# Fitting an antibody to a Streptomyces NTF2 family protein

The surface our antibody covered included a helical face, where leucine and methionine lay among charged side chains, a strand with accessible backbone, and neighboring loops. It belonged to a nuclear transport factor 2 (NTF2) family protein from an unclassified Streptomyces.

The target: MTPTSEPAREAEPLHIAKKYVSCYNDQNYDELTAILHPRSFRFSHHNRGVYAESAAEFVELLRRMGAEVFPDRRFTAIRSAHVFDDVVLLDTRWSGRPIVTVPGRFEAGTELVMYIKSLIVVDDGVISEIRDHN

The starting antibody Fv: VH: QVQLVQSGAEVKKPGASVKVSCKASGYLFKLLEMHWVRQAPGQGLEWMGRIQGLVDFTKYAPRLQDRVTMTRDTSTSTVYMELSSLRSEDTAVYYCASYIYNQFYWGQGTTVTVSS VL: DVVMTQSPLSLPVTLGQPASISCKSSQSLLDSDGNSYLNWFQQRPGQSPRRLIYQVSKRDPGVPDRFSGSGSGTDFTLKISRVEAEDVGVYYCLQILGSELLFGQGTRLEIK

A model of the two together, with the target as the first chain:
Amino acid sequence: MTPTSEPAREAEPLHIAKKYVSCYNDQNYDELTAILHPRSFRFSHHNRGVYAESAAEFVELLRRMGAEVFPDRRFTAIRSAHVFDDVVLLDTRWSGRPIVTVPGRFEAGTELVMYIKSLIVVDDGVISEIRDHN
Amino acid sequence: QVQLVQSGAEVKKPGASVKVSCKASGYLFKLLEMHWVRQAPGQGLEWMGRIQGLVDFTKYAPRLQDRVTMTRDTSTSTVYMELSSLRSEDTAVYYCASYIYNQFYWGQGTTVTVSS
Amino acid sequence: DVVMTQSPLSLPVTLGQPASISCKSSQSLLDSDGNSYLNWFQQRPGQSPRRLIYQVSKRDPGVPDRFSGSGSGTDFTLKISRVEAEDVGVYYCLQILGSELLFGQGTRLEIK
């Protein structure tokens, strides 16, 4: 046991990024909102063309995607994590079974797996930006 | 695969409003974020704003935010752009456009002429 | 505010000769994966814009290989190795920043 050592600065950004993953997985939108910057948060997933300009927009987008497209989506693994000051780089395995079909992308009832790289910027204990790529 | 079909040309007087429609097909409408871009005669492309596909969130260009409203009707897979208090400098071709999975799709354009 | 600046704005070219169009961003356009997502569009007279190049240098399907893109950071270039009559039109650089489309002013290519 190491009761005295908590590398607070390095652990804090990673801890918050892991909290994001757990809130996402649990569909705990109240706790998710609490860890997003209330004024400056933005999200992008450029290679899919998905963008949100605020925490409120992002959380509602996640809620609707979960209800209408991927009800069982989750990050199933954090494959690697690197912390550089207040920036966290995650490489994750994501999966979901859609309830709608988008031809050429995914089919209802068939599991979709993606390996997503996330750049997560932490500012004063909250996430100010998430940039996803897969 | 995605097709965007816009409503026909409009002639308006200054001070009126115009509402241009953009109907989407060939993709799940609720996943399409829709942009509006206009082009005055002989001028470049000007981004006007966008409306999210799944949620009722919009963002408008600051120059237009007091006069532009974007809405959608999921039952008809149609997005609308309304521009109010029209002026002669609003004479332009208005395009809808969508960006998804690293691809751009454009409507055919709608000519709006504002003249007295 | 990020501004995309093109030069030249007017580009008369002799048929069969090369053409080069510059696009400069007031801020770097790198995404989280280290890539720039700079696009080039062609607009022929009377038509909707058509993308030619994405991600700085990758051609869309059906785009002739006489079109090429290059650049990094804030400076990008579209080149046409040998201009053909069908290349007449206006060329735009474009990047997406958040949910906004940021266009350059356009470069009008004409056959002289």

All structures and binding outcomes here came from computation, not measurement. Numbering is sequential along each chain, and I will mark antibody residues as heavy or light. Each round began from the best design so far, the incumbent.

## Heavy Leu54 to Trp and heavy Phe57 to Ile

We began in CDR-H2 with heavy Leu54 to Trp and heavy Phe57 to Ile, and predicted affinity fell sharply. The leucine had rested against target Leu61, Arg64 and Met65, and the phenylalanine against target Ala56, Glu57 and Glu60. The variant could not be placed reliably. Its fit along the helix may have suffered, but we could blame neither change alone.

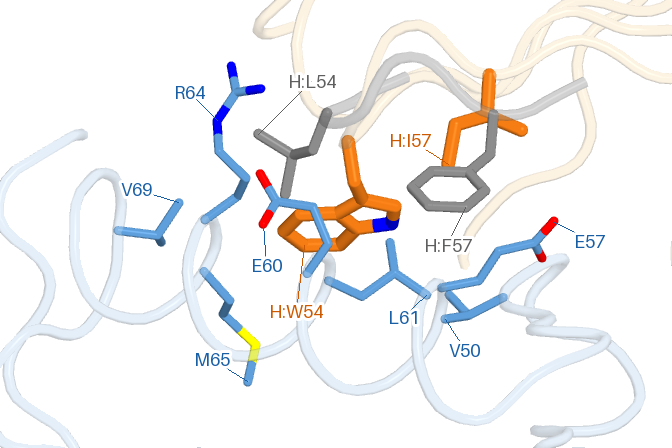
Heavy Leu54 to Trp and heavy Phe57 to Ile near target Glu57, Leu61 and Arg64, with old side chains gray, new ones orange and target residues blue. These views use one predicted model apiece and draw its polar contacts as dashes; the text goes by what most predictions agree on, which may be fewer bonds.

## Heavy Leu31 to Phe

Heavy Leu31 to Phe, in CDR-H1, was predicted to impair binding severely. Leucine had touched target Met65, and the ring also reached target Val69 and Val102. Elsewhere, however, hydrogen bonds disappeared between heavy Tyr99 and target His46, and between light Ser32 and the target Arg131 backbone. The added bulk perhaps shifted the whole antibody.

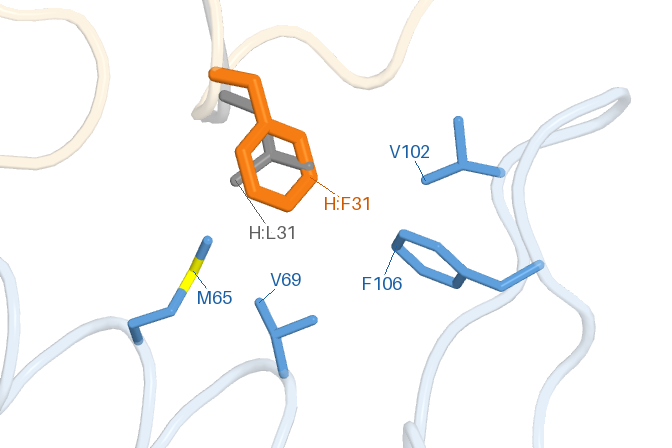
Heavy Leu31 to Phe beside target Met65, Val69 and Val102.

## Heavy Phe57 to Asp

Heavy Phe57 to Asp made a far poorer predicted binder, with no dependable pose. The change removed a ring and put negative charge where target Glu57 and Glu60 would probably repel it.

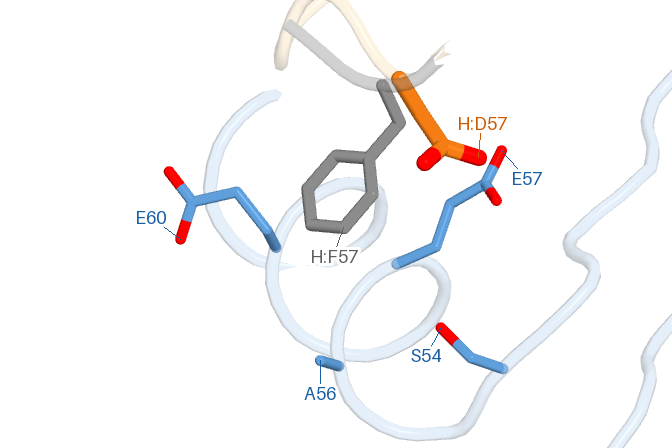
Heavy Phe57 to Asp, overlaid on the earlier pose, near target Glu57 and Glu60.

## Light Ser99 to Trp

With light Ser99 to Trp, in CDR-L3, predicted affinity decreased steeply. Serine had hydrogen-bonded to target Glu53 through both backbone and side chain. The new placement was uncertain, though a large indole plausibly could not fit that small polar site.

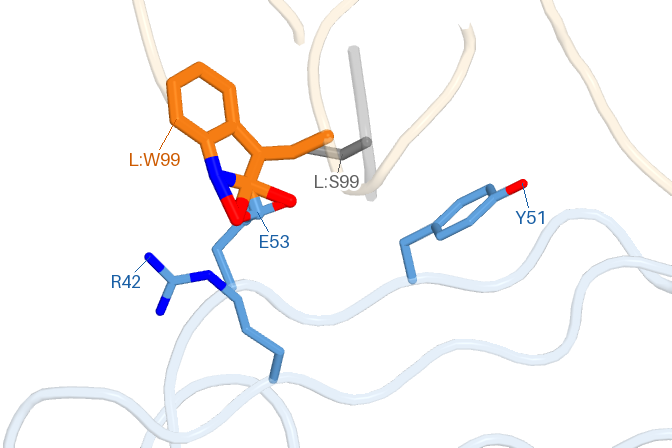
Light Ser99 to Trp near target Arg42, Tyr51 and Glu53.

## Heavy Leu31 to Gly and heavy Leu54 to Ile

Together, heavy Leu31 to Gly and heavy Leu54 to Ile were predicted to impair binding greatly. Both leucines had leaned on target Met65, and no trustworthy pose emerged without them. Removing one side chain or rebranching the other could have spoiled that packing. The starting design remained the incumbent.

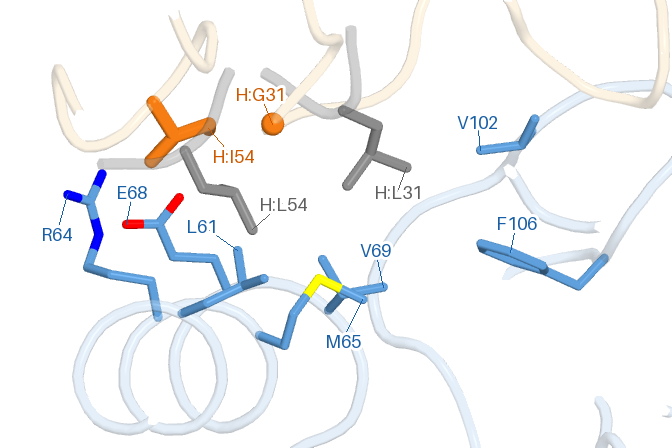
Heavy Leu31 to Gly and heavy Leu54 to Ile, overlaid on the earlier pose, around target Leu61 and Met65.

## Heavy Gln52 to Asn

Heavy Gln52 to Asn, in CDR-H2, was predicted to improve binding and gave us a new incumbent. The shorter amide kept the hydrogen bonds to target Glu57 and the target Tyr51 backbone, while giving up contact with target Leu61. It may have done the same polar job with less crowding.

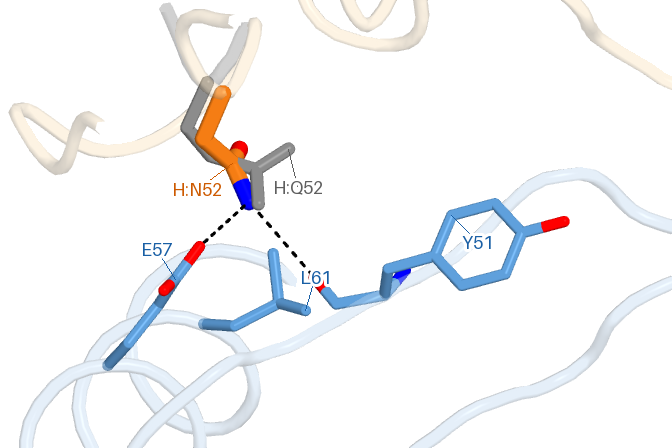
Heavy Gln52 to Asn among target Tyr51, Glu57 and Leu61.

## Heavy Asn52 to Ala

Predicted affinity fell with heavy Asn52 to Ala, so asparagine stayed. Alanine lost both hydrogen bonds and only grazed target Glu57, while heavy Leu31 came away from target Met65. Being small was apparently not enough without the polar group.

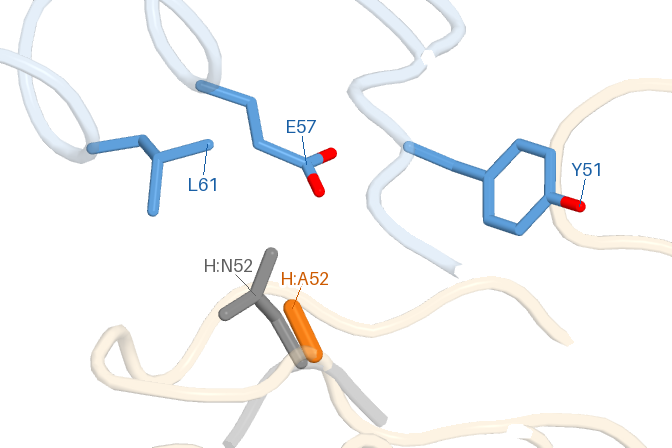
Heavy Asn52 to Ala among target Tyr51, Glu57 and Leu61.

## Light Asp33 to Gly and light Ser99 to Lys

This round paired light Asp33 to Gly with light Ser99 to Lys and produced a much poorer predicted binder. The CDR-L1 aspartate had hydrogen-bonded to target His133, and the serine to target Glu53. Lysine might seem a natural partner for glutamate, but the pair yielded no reliable pose, and either change could have been responsible.

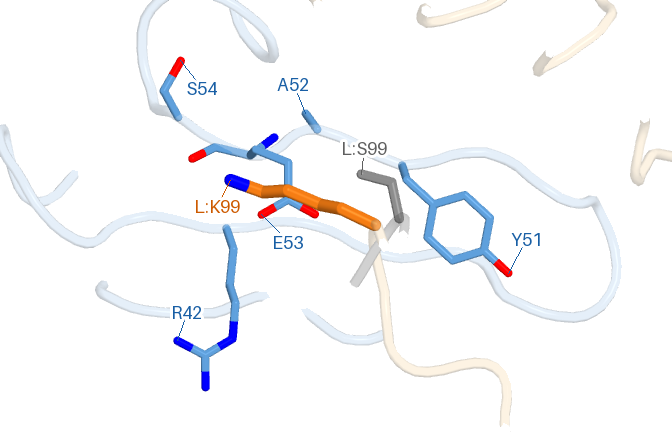
Light Ser99 to Lys, overlaid on the earlier pose, near target Arg42, Tyr51 and Glu53.

## Heavy Glu33 to Gln and light Val56 to Ala

With heavy Glu33 to Gln and light Val56 to Ala, predicted affinity rose, and both changes were carried forward. In CDR-H1, glutamate had merely brushed target Gly49 and Tyr51. Glutamine, which can donate a hydrogen bond, packed against that tyrosine and bonded to its backbone. Light position 56, in CDR-L2, had no lasting target contact in either form.

Elsewhere, light Asp31 gained a salt bridge to target Arg131 and a hydrogen bond to target His133, while some hydrogen bonds to target His46 and Arg131 were lost. Glutamine offered the more obvious explanation, but this round did not isolate it.

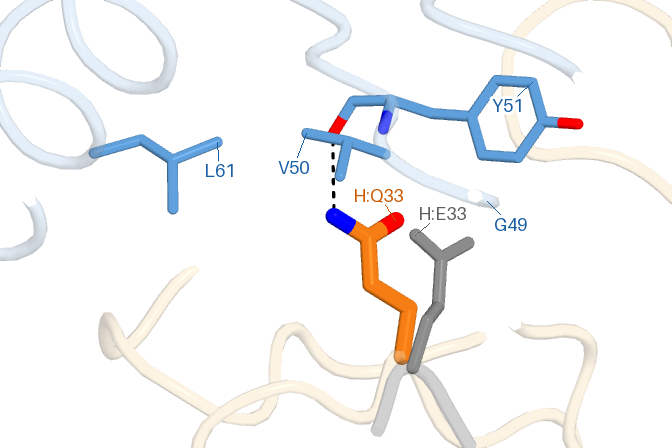
Heavy Glu33 to Gln beside target Gly49 and Tyr51.

## Light Leu97 to Arg

Light Leu97 to Arg, in CDR-L3, left predicted affinity about the same and was not kept. Neither side chain engaged the target consistently, which probably explained the tolerance.

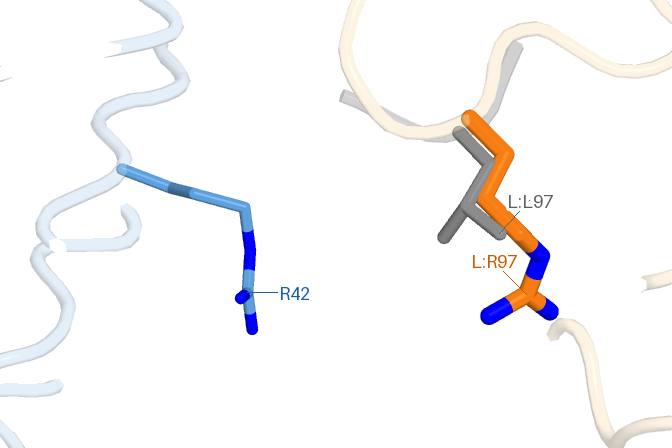
Light Leu97 to Arg near target Arg42.

## Heavy Lys59 to Gly and heavy Tyr101 to Asp

Predicted affinity hardly moved with heavy Lys59 to Gly and heavy Tyr101 to Asp, and the incumbent stood. In CDR-H3, aspartate kept the backbone hydrogen bond to target Arg48 and added salt bridges to target Arg48 and Arg105. But the lysine's salt bridge to target Glu53 vanished, as did hydrogen bonds from heavy Gln33 and Asn52. Gains and losses may have canceled.

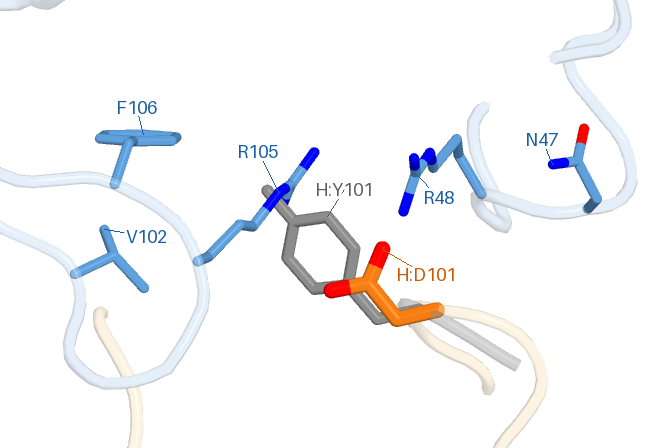
Heavy Tyr101 to Asp beside target Arg48 and Arg105.

## Heavy Gln33 to Asn

Heavy Gln33 to Asn gave a comparable predicted binder, and glutamine remained. Asparagine still lay against target Tyr51 but missed its backbone, suggesting that this hydrogen bond was dispensable.

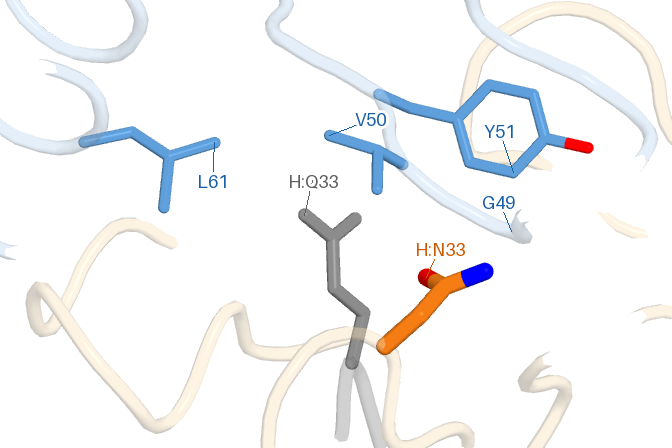
Heavy Gln33 to Asn beside target Gly49 and Tyr51.

## Heavy Phe57 to Leu

Heavy Phe57 to Leu brought a large decrease in predicted affinity and left the binding mode unresolved. Hydrophobicity alone seemed insufficient. The flat ring probably covered target Ala56 and the carbon stems of target Glu57 and Glu60 in a way leucine could not.

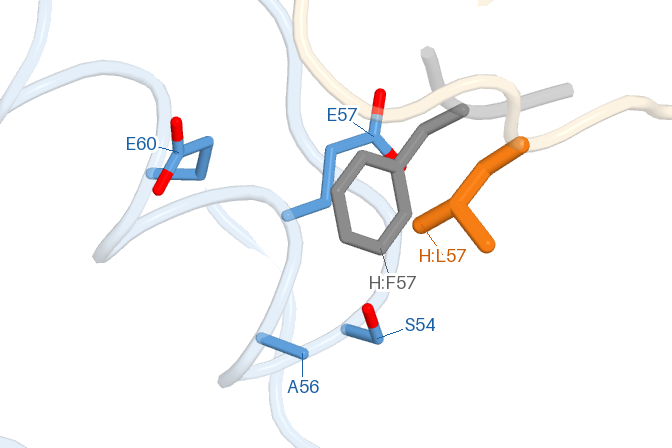
Heavy Phe57 to Leu near target Ala56, Glu57 and Glu60.

## Heavy Gln33 to Arg

Heavy Gln33 to Arg was predicted to impair binding drastically. Where glutamine had nestled against target Tyr51, arginine gave no credible placement. A long, charged side chain was presumably hard to accommodate beside the strand.

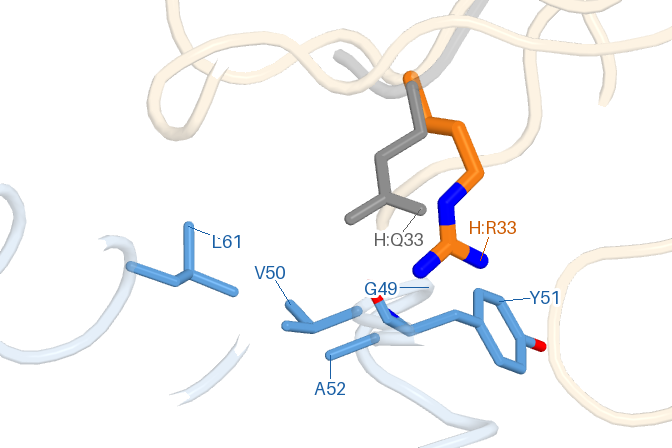
Heavy Gln33 to Arg, overlaid on the earlier pose, near target Val50 and Tyr51.

## Heavy Gly53 to Val

Predicted affinity increased with heavy Gly53 to Val, and this variant became the incumbent. Neither residue touched the target steadily, so the contacts did not explain the gain. Valine might have stiffened CDR-H2, but that was conjecture.

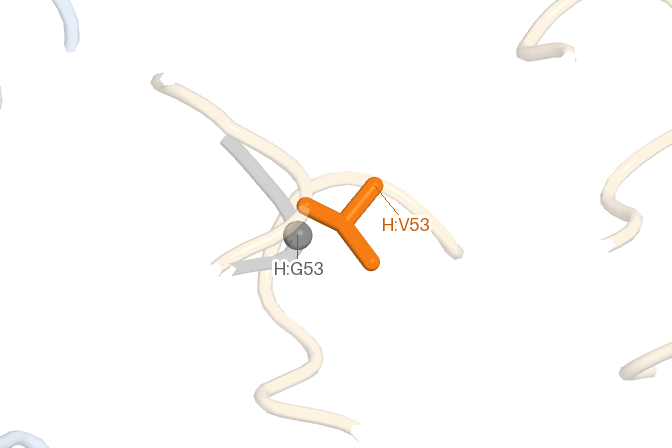
Heavy Gly53 to Val, with no target residue near enough to draw.

## Heavy Tyr101 to Glu

Heavy Tyr101 to Glu left predicted affinity essentially unchanged, so tyrosine stayed. Glutamate retained the backbone bond to target Arg48 and formed salt bridges with target Arg48 and Arg105, but lost packing on the former and a hydrogen bond to the latter. Charge pairing carries a cost in shedding water, which may have helped make this an even trade.

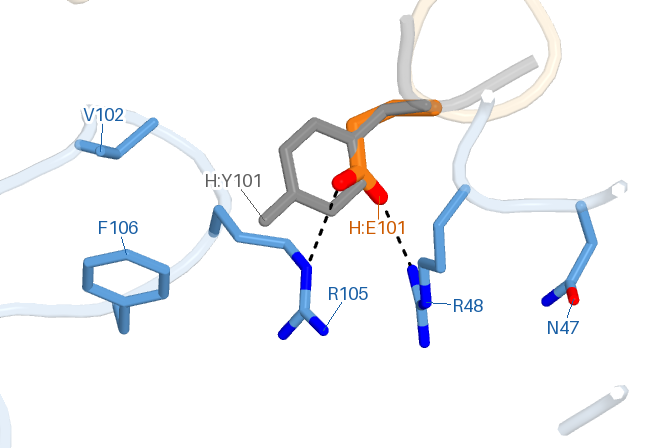
Heavy Tyr101 to Glu beside target Arg48 and Arg105.

## What this target wants from a binder

The best design carried heavy Glu33 to Gln, heavy Gln52 to Asn, heavy Gly53 to Val and light Val56 to Ala. It was a far better predicted binder than the start, with a confidently modelled interface.

Its sequence: VH: QVQLVQSGAEVKKPGASVKVSCKASGYLFKLLQMHWVRQAPGQGLEWMGRINVLVDFTKYAPRLQDRVTMTRDTSTSTVYMELSSLRSEDTAVYYCASYIYNQFYWGQGTTVTVSS VL: DVVMTQSPLSLPVTLGQPASISCKSSQSLLDSDGNSYLNWFQQRPGQSPRRLIYQASKRDPGVPDRFSGSGSGTDFTLKISRVEAEDVGVYYCLQILGSELLFGQGTRLEIK

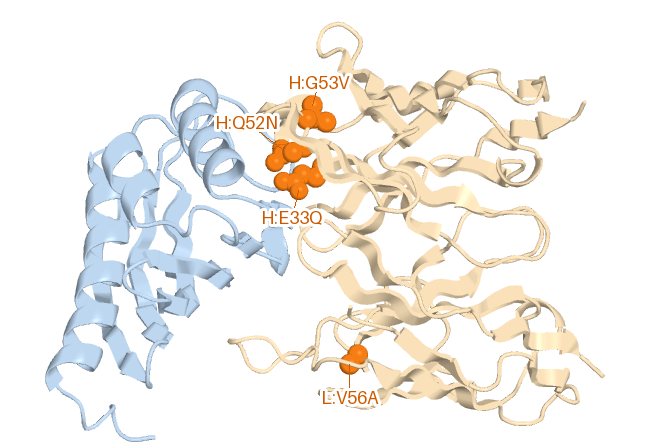
The whole final complex, with the target pale blue, the antibody pale orange and side chains that differ from the start as orange spheres.

Along the target's helical face, the predictions favored an aromatic ring at heavy 57 and leucines at heavy 31 and 54, although heavy 54 was never changed alone. Near target Tyr51 and Glu57, they favored neutral amides: asparagine at heavy 52, and either glutamine or asparagine at heavy 33. They also preferred valine to glycine at heavy 53, despite no steady contact.

The favored design kept a small hydrogen-bonding serine at light 99 for target Glu53, and aspartates at light 31 and 33 for target Arg131 and His133. Heavy 101 accepted tyrosine or an acid, each preserving the backbone bond to target Arg48.

The predictions argued against losing the ring at heavy 57, stripping the amide from heavy 52, putting arginine at heavy 33, or adding bulk at heavy 31 or light 99. Extra contacts alone did not guarantee a better predicted binder.